# Reading the interface between a minibinder and Mb0031

An arginine sits in a loop of Mb0031, an uncharacterized protein from Mycobacterium bovis, placing a positive charge beside a leucine-rich strand. That loop, the strand and the neighboring helices form our target site.

Here is the target: MVSGSDSRSEPSQLSDRDLVESVLRDLSEAADKWEALVTQAETVTYSVDLGDVRAVANSDGRLLELTLHPGVMTGYAHGELADRVNLAITALRDEVEAENRARYGGRLQ

And here is our starting binder, 64 residues long: SFEELSEVSEDGTIRIVFSSPKSVRKFINKVMPDSEKREVILSILRREMMYFPDFLEELLEEEN

Every structure is computed, as is every verdict on whether a change helps, hurts or preserves binding; nothing is measured.

The arginine is target Arg62, and it forms a salt bridge with binder Asp54. Binder Ile14, Ile16 and Phe18 make backbone hydrogen bonds to target Leu68, Leu66 and Leu64, while the binder's second helix lies against the target helix running through His78 and Arg93. We compare each design with the parent sequence, meaning the best one so far.

## Around the two arginines

It is through p.Asp11Phe/p.Asp54Tyr that we first modify the binder, and its predicted affinity falls. Position 54, in the binder's third helix, gives up its salt bridge to target Arg62, and the tyrosine hydrogen-bonds to target Asp26 instead. Binder loop position 11 only grazes target Pro70 either way. Losing the acid at 54 may matter, but we cannot separate the two changes. We keep the parent sequence.

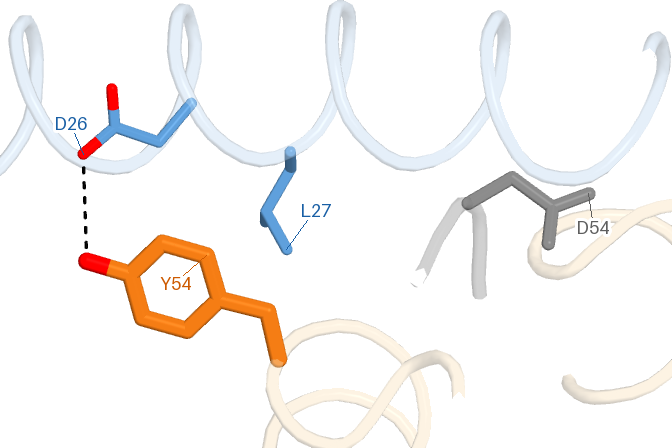
Here is p.Asp54Tyr, old binder overlaid on the new pose, with the old side chain gray, the new one orange, and target Asp26 and Leu27 blue. These views use one predicted model apiece and draw its polar contacts as dashes; a bond that most other predictions lack is treated as absent in the text.

The p.Tyr51Lys variant is set against the parent sequence, and its predicted binding is better. In the binder's second helix, a tyrosine that skims target Arg93 becomes a positive charge near it, which hardly explains a gain. The benefit may be indirect, since binder Ile44 now also reaches target Ala82 and Asn86. We carry Lys51 forward.

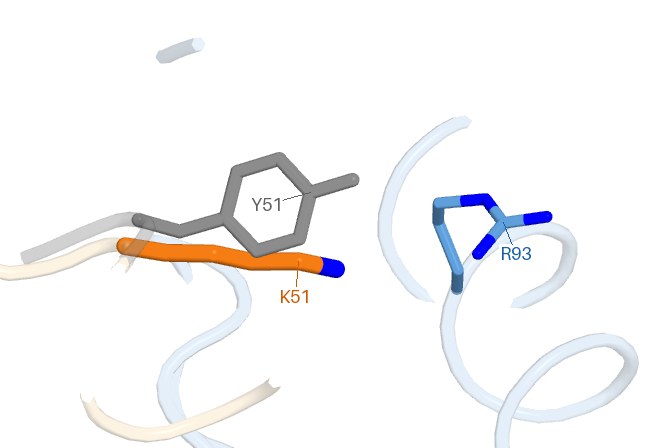
We see p.Tyr51Lys beside target Arg93.

## The helix face and the strand edge

The predicted consequence of p.Ile44Val/p.Phe52Trp is weakened binding. Binder Ile44 rests against target Ala82, Val85 and Asn86, whereas valine, one carbon smaller, scarcely reaches that helix. In the following binder loop, Trp52 retains phenylalanine's contact with target Arg62 but loses Gly61. Poorer packing at either position could be responsible, and we keep neither change.

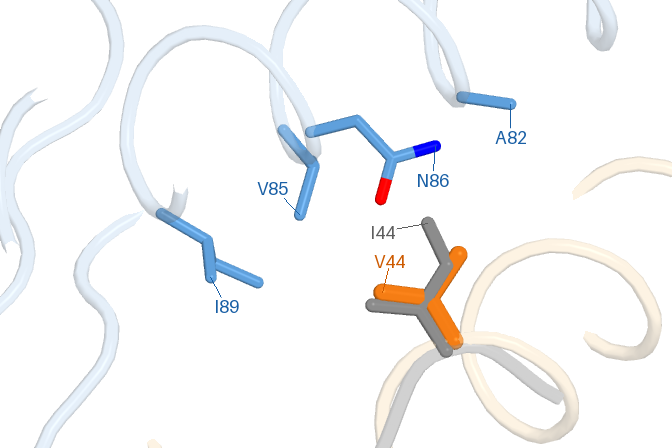
This is p.Ile44Val with target Ala82, Val85, Asn86 and Ile89.

Consider p.Ile14Tyr/p.Asp54Gln, which is expected to worsen binding. On the binder strand, Tyr14 keeps the backbone bond to target Leu68 and adds packing against Leu68 and Met73. Neutral Gln54, however, loses the salt bridge and finds no stable partner. The cost could lie in the missing charge or in accommodating the ring. The parent sequence stands.

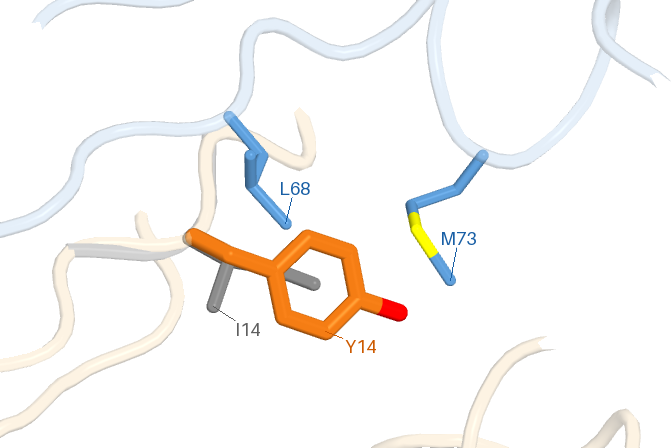
Target Leu68 and Met73 accompany p.Ile14Tyr.

Through p.Phe2Pro/p.Phe18Leu we modify two binder loops, and predicted affinity rises slightly. Leu18 keeps the backbone bond to target Leu64 and the packing against Leu63 and Leu64, while shedding phenylalanine's contacts with Glu65 and Leu66. A smaller hydrophobic side chain seems sufficient beside these leucines. Position 2 has no lasting target contact before or after, and binder Thr13 gains a hydrogen bond to target His69. Neither change can claim the credit alone, and both join the parent sequence.

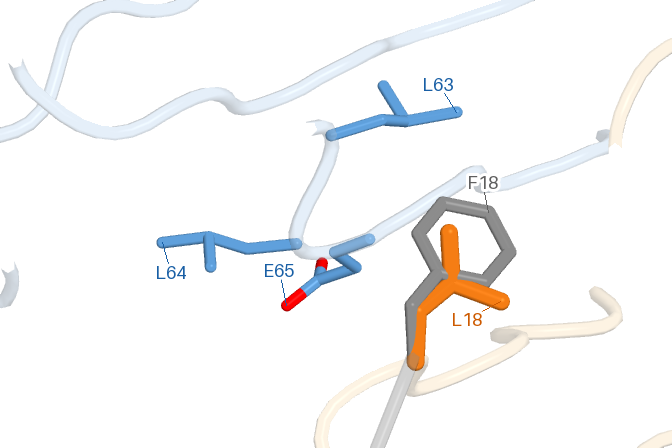
We see p.Phe18Leu near target Leu63, Leu64 and Glu65, with the old binder overlaid on the new pose.

The p.Ile16Phe variant is compared with this new parent sequence, and its computed binding is about equivalent. Binder position 16 keeps its backbone bond to target Leu66, and the ring adds contact with Leu66 and Leu68. This nonpolar patch apparently accepts extra bulk without rewarding it, so Ile16 stays.

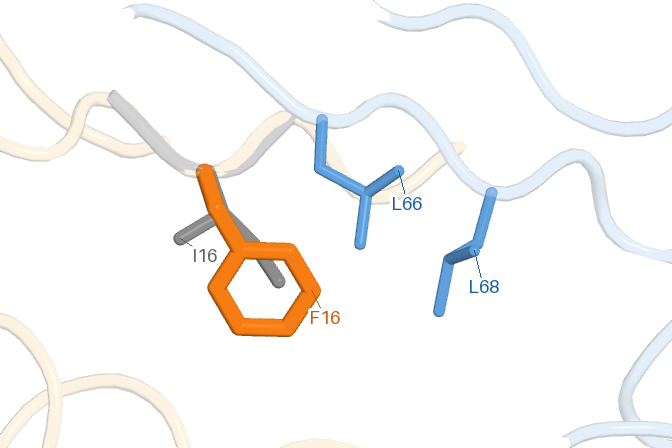
Here p.Ile16Phe appears with target Leu66 and Leu68.

The predicted consequence of p.Gly12Trp/p.Leu45Val is greatly weakened binding. Binder strand position 12 only brushes target Leu68 and Pro70 as either residue, while helix position 45 loses its faint contact with target Leu63 and Leu66. Binder Thr13 also lets go of target His69. These differences do not explain so large a drop. Perhaps the binder's fold suffers, since glycine permits unusual backbone angles and valine suits helices less well than leucine. We discard both changes.

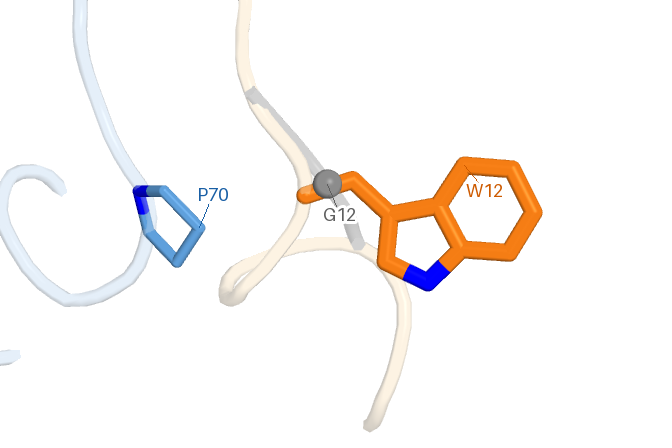
This view shows p.Gly12Trp and target Pro70.

Consider p.Ile44Gln, which leaves predicted binding about where it is. Binder Gln44 still lies against target Val85, but exchanges isoleucine's other packing for hydrogen bonds to Asn86 and the Ala82 backbone. Alongside the valine design, this suggests that reach may matter more here than strict hydrophobicity. We retain Ile44.

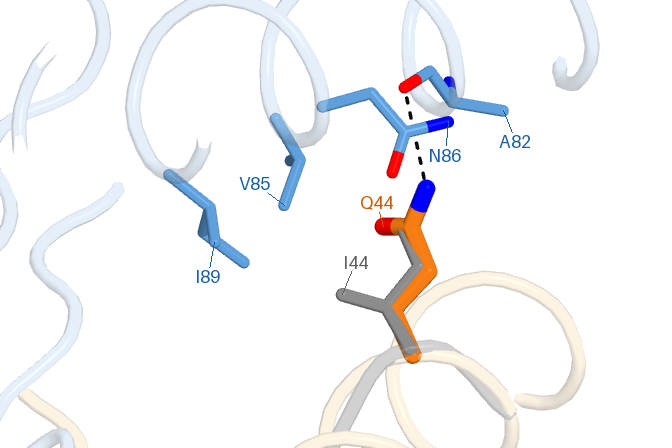
We see p.Ile44Gln with target Ala82, Val85, Asn86 and Ile89.

It is through p.Ser1Asn/p.Leu18Asp that we next alter the binder, and its modelled affinity falls. Position 1 makes no persistent contact as either residue. Asp18 keeps its backbone bond and packing with target Leu64 and gains a salt bridge to Arg62, but loses Leu63. Plausibly, the new ion pair cannot repay the cost of stripping water from a charge beside leucines. The parent sequence is unchanged.

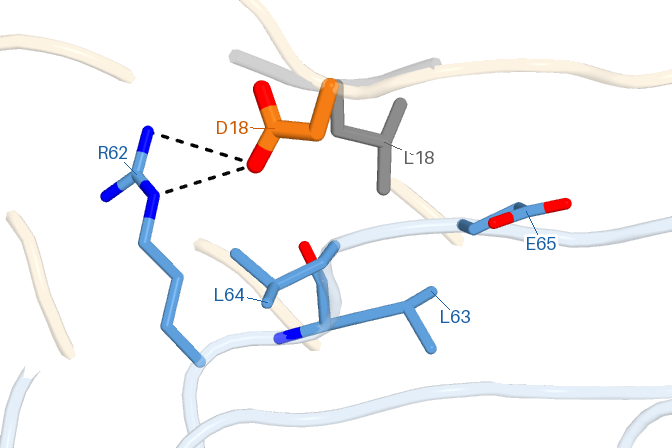
Here is p.Leu18Asp with target Arg62, Leu63, Leu64 and Glu65.

## The loop from Asp60 to Arg62

The p.Phe52Leu/p.Asp54Glu variant is weighed against the parent sequence, and its predicted binding is much the same. Binder Leu52 loses the ring's contacts with target Asp60, Gly61 and Arg62. Binder Glu54 trades the salt bridge for a backbone bond to target Asp60 and contact with Gln109, near the like-charged Glu97. New backbone bonds from binder Met49 and Lys51 to target Arg62 may compensate. The salt bridge thus looks replaceable, though we adopt neither change.

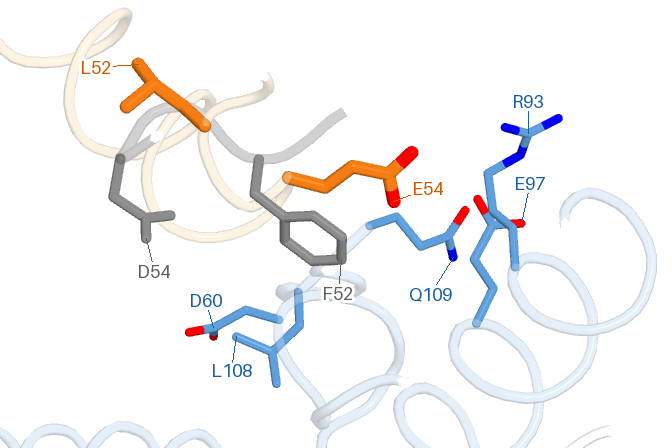
With the old binder overlaid on the new pose, p.Phe52Leu/p.Asp54Glu appears with target Asp60, Arg93, Glu97 and Gln109.

The computed consequence of p.Lys51Tyr/p.Phe52His is preserved binding. Binder His52 covers the same three target loop residues as phenylalanine and adds a hydrogen bond to the Arg62 backbone. Tyr51 removes the positive charge near target Arg93 and has no regular partner. Undoing our earlier gain costs nothing evident here, so lysine's advantage may depend on its neighbors. Lys51 and Phe52 stay.

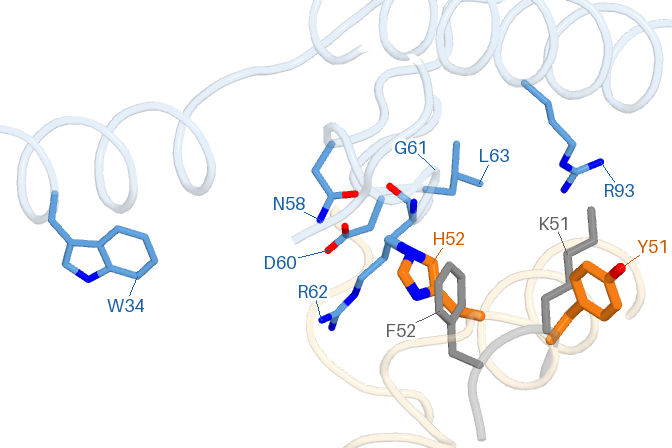
This is p.Lys51Tyr/p.Phe52His with target residues including Asp60, Gly61, Arg62 and Arg93.

Consider p.Pro2Phe/p.Phe52His, which is expected to leave binding alone. Binder position 2 again holds no lasting contact, and this time His52 keeps only Arg62 of the three target loop residues. Neither the proline nor full coverage of that loop appears essential. We stay with the parent sequence.

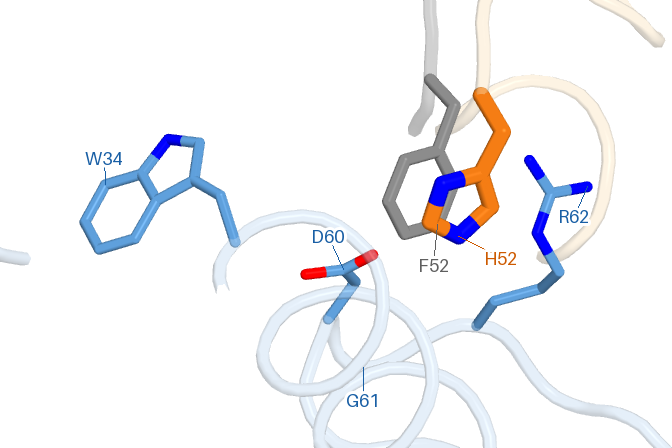
Target Trp34, Asp60, Gly61 and Arg62 accompany p.Phe52His.

## The helix at His78, and across to the loop

Through p.Val40Gln/p.Phe52Gln we introduce two amides, and predicted affinity holds steady. Binder helix position 40 keeps target Ala82 but loses His78. Binder Gln52 leaves target Asp60 and Gly61, yet both touches and hydrogen-bonds to Arg62. Polar contact may offset lost packing, but we carry neither change forward.

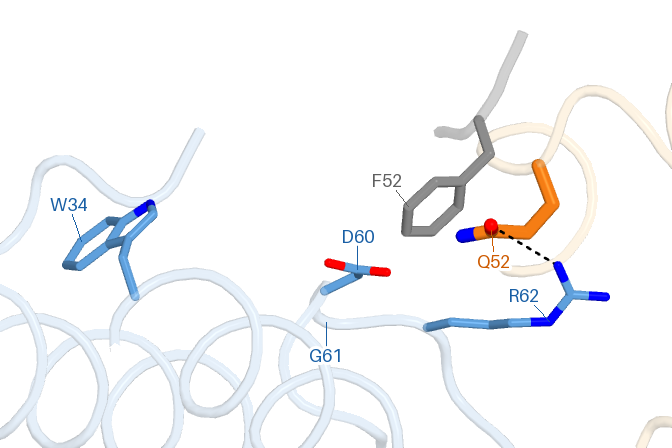
We see p.Phe52Gln with target Trp34, Asp60, Gly61 and Arg62.

The p.Glu36Lys/p.Glu57Lys variant is set against the parent sequence, and its predicted binding is slightly better. Binder Lys36 still leans on target His78, without glutamate's hydrogen bond. Position 57, in the binder's third helix, has no stable target contact either way. The contacts offer no explanation, although the target has more acidic than basic residues and may prefer a less negative partner. We keep both changes.

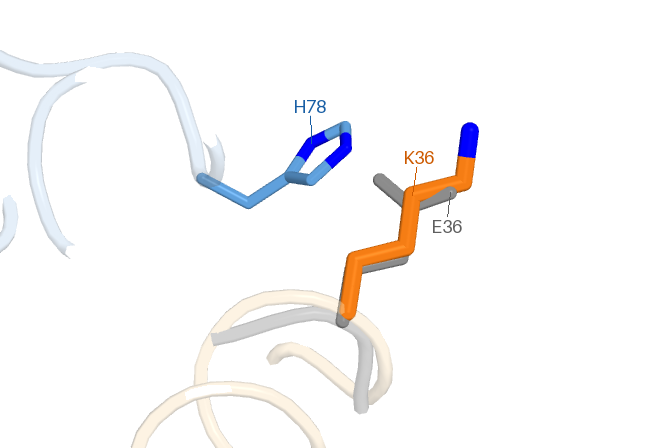
Here is p.Glu36Lys beside target His78.

## The whole interface

Our best design carries p.Phe2Pro/p.Phe18Leu/p.Glu36Lys/p.Tyr51Lys/p.Glu57Lys. It is predicted to bind far better than the start, with a confidently modelled interface.

Its sequence is: SPEELSEVSEDGTIRIVLSSPKSVRKFINKVMPDSKKREVILSILRREMMKFPDFLKELLEEEN

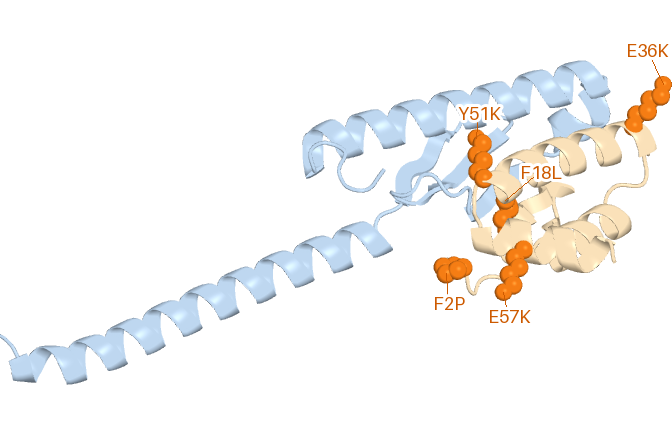
The final complex shows the target in pale blue and the binder in pale orange, with side chains that differ from the start as orange spheres.

So what does Mb0031 want? The predictions favor a binder whose positions 14, 16 and 18 pair with the target strand through their backbones and carry aliphatic side chains, with phenylalanine also tolerated at 16. Along the binder helix, the best model has Lys37 bonding to the backbone of target Met73 and Tyr76, Ile41 meeting Leu68 and Leu81, and Arg47 bonding to Asn86, though no design varies those three. Position 44 appears to need the reach of isoleucine or glutamine.

Near target Arg62, binder position 52 accepts varied side chains, while the favored designs keep an acid at 54. They also carry lysines at 36, 51 and 57, for reasons the contacts leave open.

The predictions caution against valine at binder position 44, aspartate at 18, a neutral residue at 54, and tryptophan at 12 together with valine at 45. Each warning comes from paired changes, so the blame on any single residue remains an inference.